# Refining a minibinder against an IS200-like transposase

The target is a transposase IS200-like domain-containing protein from Bacteroidota: MPNTFSKIYIHHVSAVKYRQALILPSFEEELYKYIVGIIKNLGQTPLQVNGMPDHIHIAARLRPDMAPATFVQKVKANSSKWINDQGFLPQRFNWQTGGGTFSVSRTHVDALRHYIKNQKAHHAKKSFRKEYLDILKRHEIEPDPTYLPDFFED

The starting design is a 63-residue minibinder: RRVDITEEGFKRFLKNRRYFKKPEDYRAAIELFRNSYKRANPKERRLILRLKRELRKDLARRR

Modelled complex:
């Protein structure tokens, strides 16, 4: 049943564990399609999924009864299992623990979707470290080294 | 920090190369393995060299 007075948008960012560049071009499109499917199967609305070889961005609209932590846990667990089951890689794929999950106002959703869609162009000029720290700063979150993803300098 | 390439993973990866559709796919994987080599132990390094050789063969055949 739709909740006509609820529009909850999130932006989630996760890195591959140890910031390894394991999301190869050979399967990256299939991965994004699979994640869209996971989100739909959870009863949530995917808005944009895209990323780089070492991290992903997800924009989604959540029902009010979906805890963001539960949503993220299920997306990460199912997508990592699928990557490993497919044999895309000669090594085990893991997401970093945690990651960043942020609220997004309705008025910023379109800008967020464009930002996520253009990840390859964005990172031609800006490292993941700079990107992630800028997001934390925008949300007034002090970076705690114990929770930050591993960063390898560009 | 682990690379964690095994003989079983090596074999599965080669079996499932059907996802490599463009020369860019091979070059990206070869670059990944070049970067992983520095962090790998000697056994993993041998596997990485074998993976790179197989991918280069495949790339050459697709030209």
């Amino acid at each position: 049943m739709p909740n006509t007075f609820s529009k909850i948008y999130i932006h989630h960012v996760s890195a591959v564990k140890y910031r390894q560049a394991l999301i190869l071009p050979s399967f990256e499109e299939e991965l994004y399609k699979y994640i869209v499917g996971i989100i739909k199967n959870l009863g949530q609305t995917p808005l944009q999924v895209n990323g780089m070889p070492d991290h992903i961005h997800i924009a989604a609209r959540l029902r009010p009864d979906m805890a963001p932590a539960t949503f993220v846990q299920k997306v990460k667990a199912n997508s990592s299992k699928w990557i490993n089951d497919q044999g895309f890689l000669p090594q085990r794929f893991n997401w970093q623990t945690g990651g960043g999950t942020f609220s997004v106002s309705r008025t910023h959703v379109d800008a967020l979707r464009h930002y996520i869609k253009n990840q390859k162009a964005h990172h031609a000029k800006k490292s993941f470290r700079k990107e992630y720290l800028d997001i934390l700063k925008r949300h007034e979150i002090e970076p705690d080294p114990t929770y930050l993803p591993d960063f390898f300098e560009d | 920090r682990r690379v964690d390439i095994t003989e079983e993973g090596f074999k599965r990866f080669l079996k499932n190369r059907r996802y490599f559709k463009k020369p860019e796919d091979y070059r990206a994987a070869i670059e990944l393995f070049r970067n992983s080599y520095k962090r790998a132990n000697p056994k993993e390094r041998r596997l990485i060299l074998r993976l790179k050789r197989e991918l280069r063969k495949d790339l050459a055949r697709r030209r």

The site consists mainly of two target loops, Y18 to S26 and G87 to R92, and the helices beside them. Binder F13 starts against the hydrophobic target residues F88, L89 and P90, while the binder's second helix lies along target A21 to S26.

None of these binders has been made or tested, so all structures and binding outcomes are predictions. Each round modifies the best design so far, and its substitutions carry forward only if they improve on it.

## Round 1

Q: I'm considering ordering the variant with V3->L, D4->G and F13->S. Is it predicted to bind better or worse than the starting design?

A: Far worse. The variant has no reliable placement on the target. Loop residues V3 and D4 only graze the site, but F13, in helix 1, covers target F88, L89 and P90. Trading that ring for a small polar serine plausibly removes an anchor.

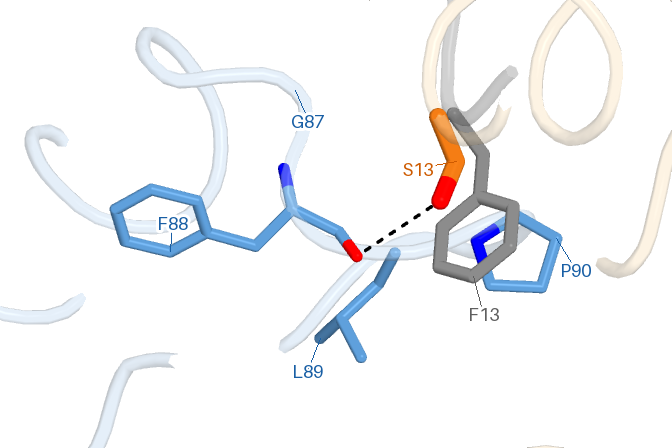
F13->S beside target F88, L89 and P90, with the old side chain gray, the new one orange and target residues blue. Dashes in these pictures mark polar contacts in a single prediction; a bond that most other predictions lack is treated as absent in the text.

## Round 2

Q: Can N16->R, F20->L and D25->L be regarded as beneficial for predicted binding?

A: No, they are highly detrimental. Beforehand, N16 in helix 1 skims target Q86 and G87, while loop residue F20 and D25 in helix 2 meet target S26. Afterwards no dependable complex emerges, so the cause is unclear.

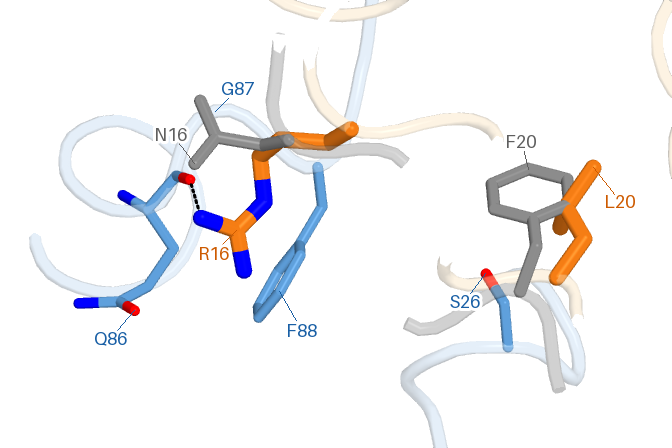
N16->R and F20->L near target S26, Q86, G87 and F88.

## Round 3

Q: Judge R12->K, Y19->R and D25->H: does predicted binding drop?

A: No, it climbs, and all three are kept. In helix 1, K12 preserves hydrogen bonding to the backbone of target N84 and D85 and adds contact with G87. Binder R19 gives up tyrosine's contact with target S26, stays against F88 and hydrogen-bonds to Q86, a job suited to its long stem and polar tip. Binder H25 reaches target P25 as well as S26.

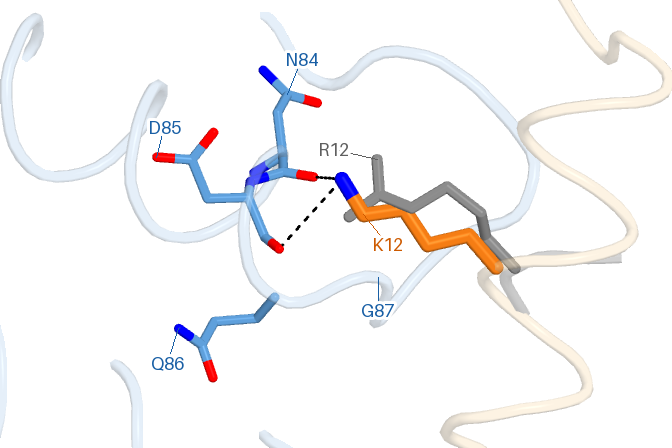
R12->K beside target N84, D85, Q86 and G87.

## Round 4

Q: With K12->R, F13->W and R19->K, is the variant expected to bind less well than the best design so far?

A: Yes, less well. Binder W13 gains a hydrogen bond to the backbone of target F88, but position 12 stops bonding to target N84 and D85. Binder K19 hardly reaches target Q86 or F88, perhaps because lysine is shorter than arginine.

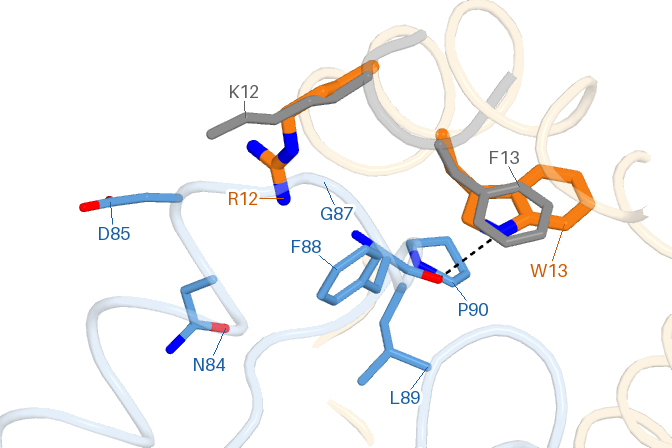
F13->W and K12->R with target N84, D85 and G87 to P90.

## Round 5

Q: Suppose I order R1->Y, R2->F and L32->I. Should I expect better or worse binding?

A: Worse; predicted binding drops. In the binder's opening loop, Y1 keeps target Y18 but loses F152, and F2 retains only a trace of arginine's contact with Y18. In helix 2, I32 swaps target L22 for A21 while keeping L24, so even an isomer can fit differently.

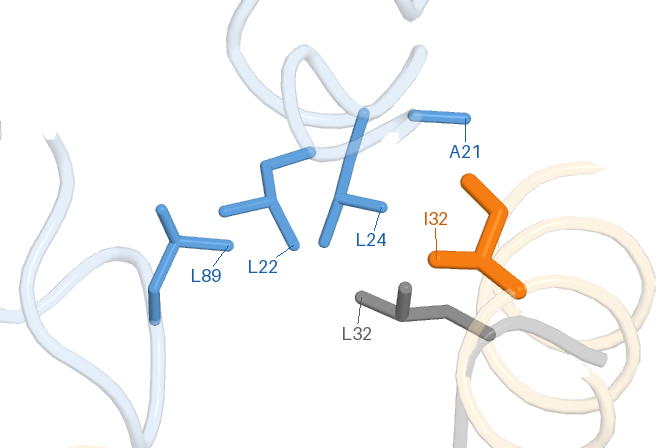
L32->I among target A21, L22, L24 and L89.

## Round 6

Q: Do F10->W, L32->I and R39->F benefit modelled engagement of the target?

A: No, they harm it greatly. Position 10, in helix 1, remains marginal to target P90, and position 39, in helix 2, loses a faint touch on target Q20. Binder I32 keeps target L22 and L24 and adds A21. These contacts do not explain so large a fall.

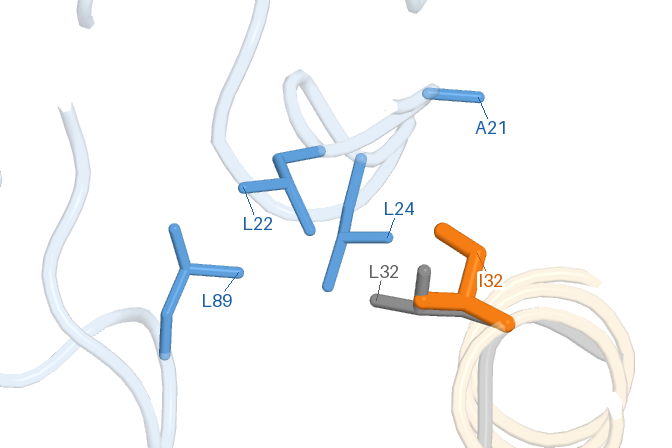
L32->I shown with target A21, L22 and L24.

## Round 7

Q: Consider G9->R, F10->A and N35->R: does computed binding drop?

A: No, it climbs sharply, and all three carry forward. In helix 1, glycine offers almost no contact, whereas R9 lies against target P90, Q91 and R92. That added surface may outweigh both the nearby positive charge of R92 and the loss of binder K12's hydrogen bond to target N84. Binder A10 still only grazes target P90, and position 35 makes no lasting contact, though either could contribute indirectly.

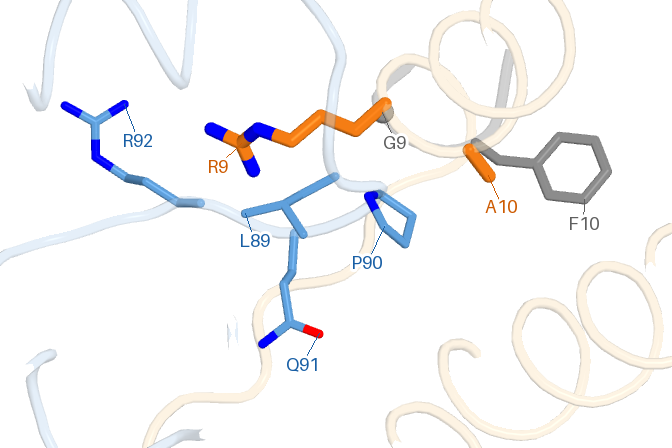
G9->R and F10->A beside target L89 to R92.

## Round 8

Q: Is the variant with F13->V, F33->L and S36->Y predicted to bind less well?

A: Yes, far less well. Binder V13 loses target F88, and L33, in helix 2, nearly lets go of target P90. Binder Y36 finds target Q20, where serine only skims Q91, but this apparently cannot replace the aromatic rings on the hydrophobic patch.

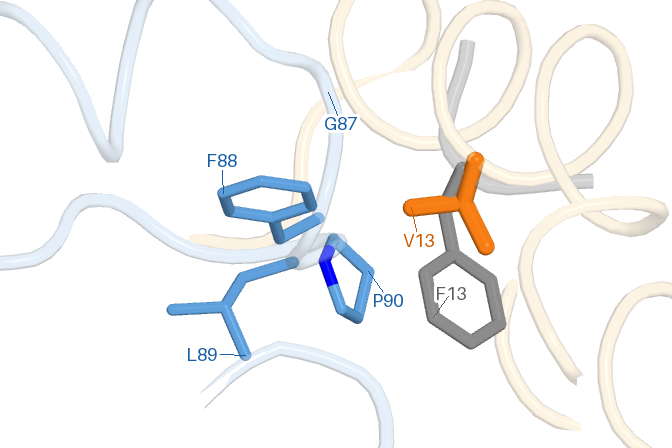
F13->V facing target G87 to P90.

## Round 9

Q: I'm weighing an order for R2->K, F20->L and S36->L. Is predicted binding better or worse?

A: Better; it improves, and all three stay. Binder K2 keeps target Y18, while its backbone hydrogen bond moves from target Q20 to Q91. Binder L36 rests against Q91, which the smaller serine scarcely reaches, and L20 maintains contact with target S26. The unchanged binder D4 now forms backbone hydrogen bonds with target Q91 and R92, suggesting a better seated opening loop, although binder R9 leaves Q91.

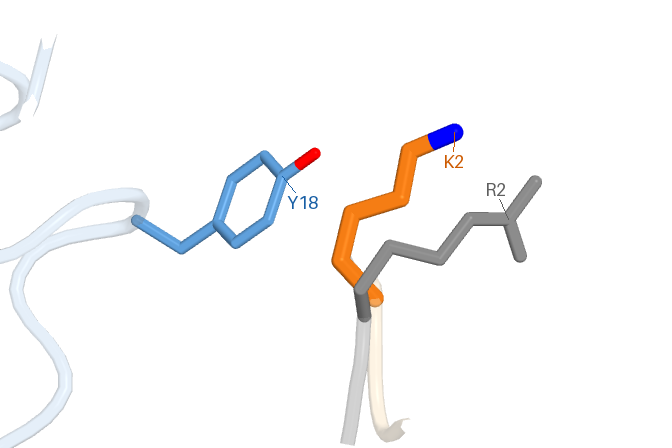
R2->K next to target Y18.

## Round 10

Q: Can F13->I, N16->D and A28->L be counted as helpful to predicted binding?

A: No, they are very damaging. No trustworthy bound arrangement remains. Isoleucine may cover target F88 to P90 less fully than phenylalanine, and leucine may crowd the spot where A28, in helix 2, meets target P25.

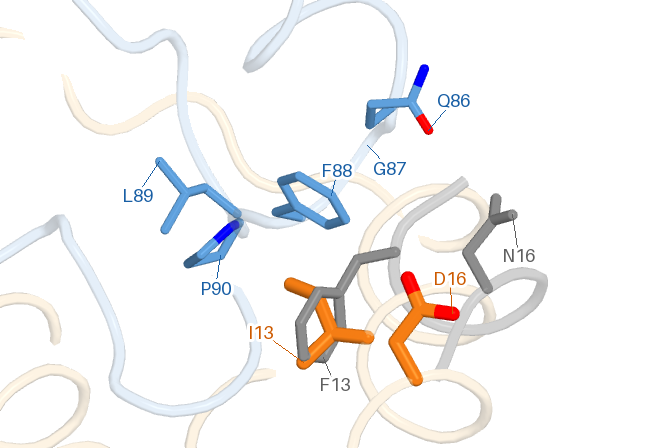
F13->I and N16->D along target Q86 to P90.

## Round 11

Q: Assess V3->N, K12->T and L36->Y: does modelled binding fall?

A: Yes, steeply. Binder N3 gains contact with target Y18 and R92 and a hydrogen bond to N94, but neighbouring D4 loses its backbone bonds. The short T12 no longer bonds to target D85, and Y36 only brushes target Q20 and Q91. The new contacts seem worth less than those surrendered.

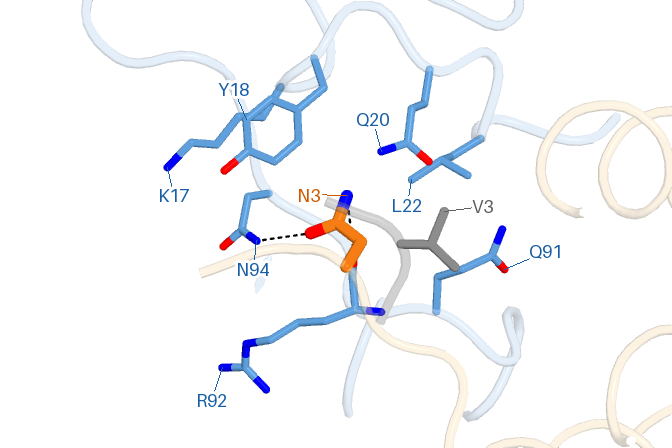
V3->N near target Y18, R92 and N94, with the old binder laid onto the new pose.

## Round 12

Q: Do F13->I, N16->D and R19->P leave the variant binding less well in the prediction?

A: Yes, much less well, and its position on the target is uncertain. By now binder R19 forms a salt bridge with target E30 besides meeting Q86 and F88. Proline cannot supply that charge and may distort helix 1, which also loses the F13 ring.

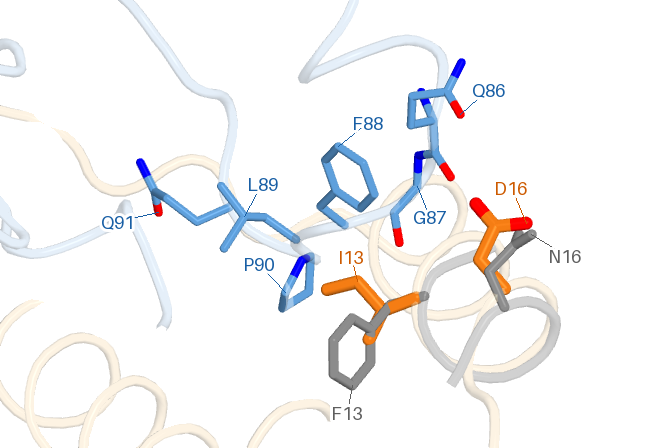
F13->I and N16->D near target Q86 to Q91, with the variant laid onto the earlier design's pose.

## Round 13

Q: If I order K2->R, F13->S and L51->M, is binding expected to be better or worse?

A: Far worse. Binder R2 loses hold of target Y18 and Q91, and S13 keeps target L89 and P90 but not F88. In helix 3, M51 touches P90 as leucine does, making the other substitutions likelier causes.

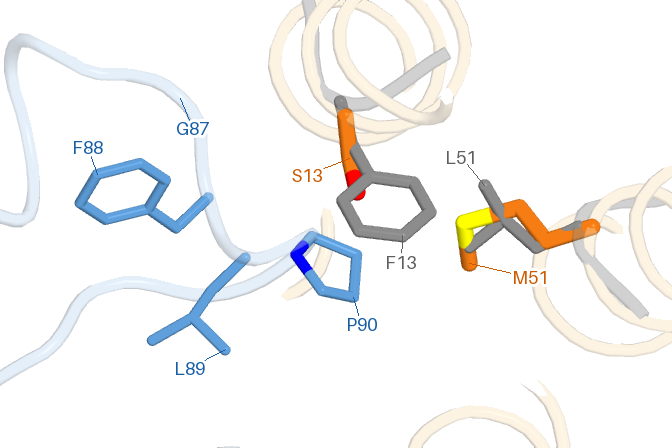
F13->S and L51->M around target F88, L89 and P90.

## Round 14

Q: Are R1->P, A28->L and R35->K beneficial for computed engagement?

A: No, they are strongly detrimental. Positions 1 and 35 have little or no target contact either way, and L28 still meets target P25. However, binder D4 loses its bond to target Q91 and binder L20 leaves target S26, so the bulkier leucine may shift the binder.

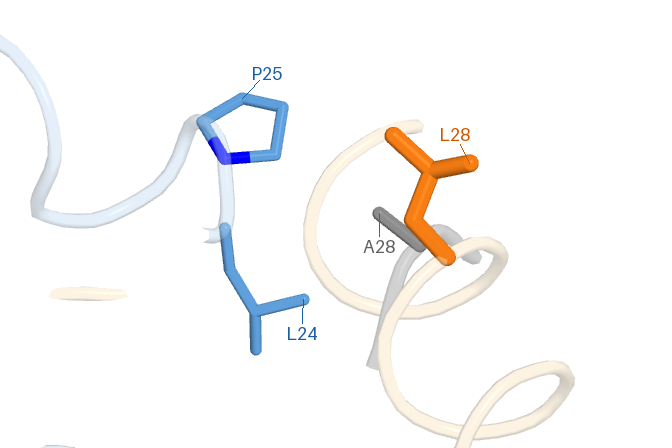
A28->L beside target L24 and P25.

## Round 15

Q: Judge T6->F, H25->L and L36->Y: does predicted binding decline?

A: Yes, severely. Loop residue T6 is peripheral to target P90, whereas H25 sits against target P25 and S26, and L36 against target Q91. Disturbing those fits may matter, but the variant yields no credible complex to inspect.

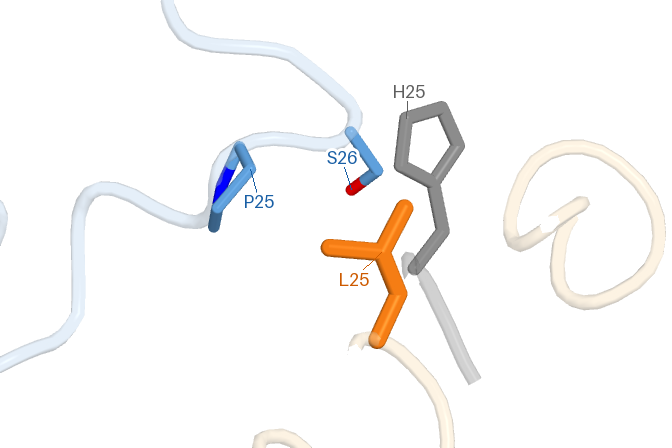
H25->L beside target P25 and S26.

## Round 16

Q: With T6->V, R19->L and R35->L, is predicted binding weaker than for the best design so far?

A: Yes, far weaker. Binder L19 keeps target F88 but cannot form the salt bridge to E30 or the hydrogen bond to Q86, which suggests that arginine's polar tip matters. Positions 6 and 35 contribute little contact before or after, and binder D4 loses its grip on target R92.

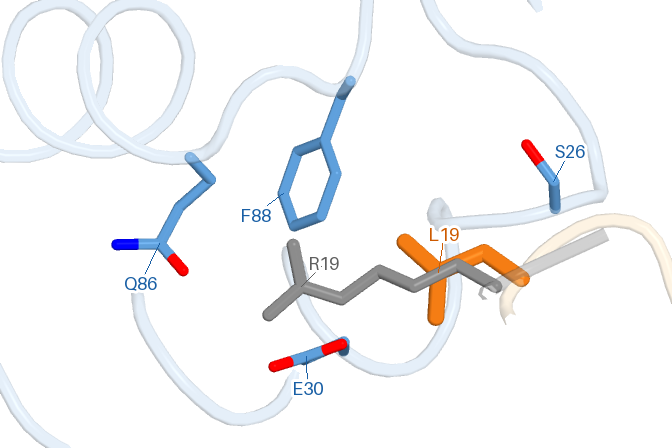
R19->L among target S26, E30, Q86 and F88.

## Round 17

Q: I'm deciding whether to order R9->W, E24->L and L51->W. Is modelled binding better or worse?

A: Much worse. Binder W9 removes the like-charge pairing with target R92 and adds contact with N84 and Q91, while binder L24, in helix 2, settles against target P25. Yet W51 loses target P90, and binder D4 loses its backbone bonds. The large rings may unsettle the surrounding fit.

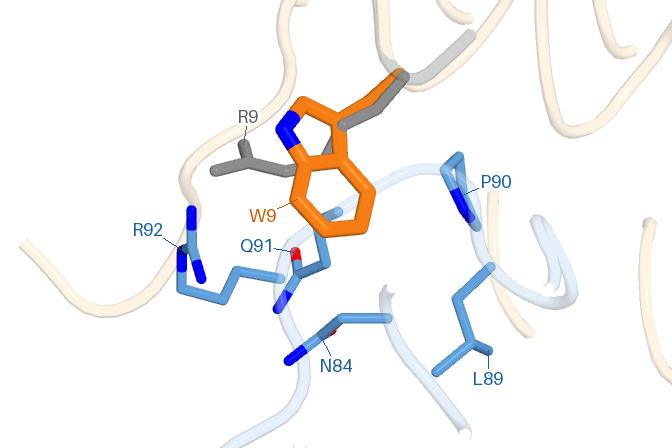
R9->W with target N84 and L89 to R92.

## Round 18

Q: Can D4->Q, N16->D and A29->Y be regarded as beneficial in the prediction?

A: No, they are very harmful. In helix 2, Y29 reaches target L24 more fully than alanine and hydrogen-bonds to target S26 and the F88 backbone. However, Q4 lacks aspartate's bonds to target Q91 and R92, and D16 stays peripheral. Binder R19 loses its bond to target Q86, and binder L20 and L32 lose target S26 and L24 respectively, perhaps displaced by the tyrosine.

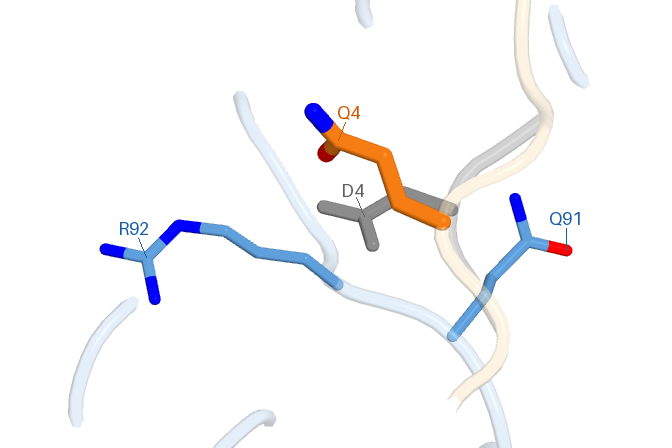
D4->Q beside target Q91 and R92.

## What this target wants

The best design overall combines rounds 3, 7 and 9: R2->K, G9->R, F10->A, R12->K, Y19->R, F20->L, D25->H, N35->R and S36->L. It is predicted to bind far better than the start, with a confidently modelled interface.

Its sequence is: RKVDITEERAKKFLKNRRRLKKPEHYRAAIELFRRLYKRANPKERRLILRLKRELRKDLARRR

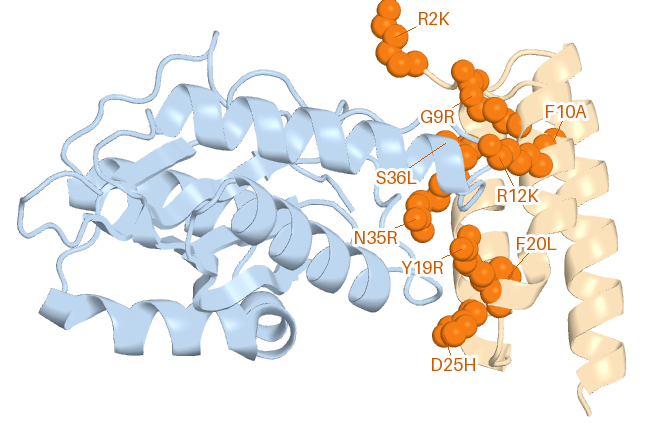
The whole final complex, with the target pale blue, the binder pale orange and side chains that differ from the start as orange spheres.

Because substitutions come in groups, preferences at single positions are inferences. The predictions favor hydrophobic cover for target F88, L89 and P90, centred on binder F13, with I5, F33 and L51 gathered around P90. Around that patch they favor long, basic binder side chains: R9 along target P90 and R92, K12 at the backbone of target D85, and R19 reaching target E30 and Q86.

They also favor an opening loop whose backbone bonds to target Q91 and R92 through K2 and D4. Helix 2 does best with H25 and a small A28 against target P25, L32 against target L22 and L24, and L36 against target Q91.

The predictions disfavor variants that replace F13, N16 or R19, or that carry leucine at 25 or 28, isoleucine at 32 or tyrosine at 36. They also argue against bulky additions that gain local contacts while loosening the established hydrogen bonds.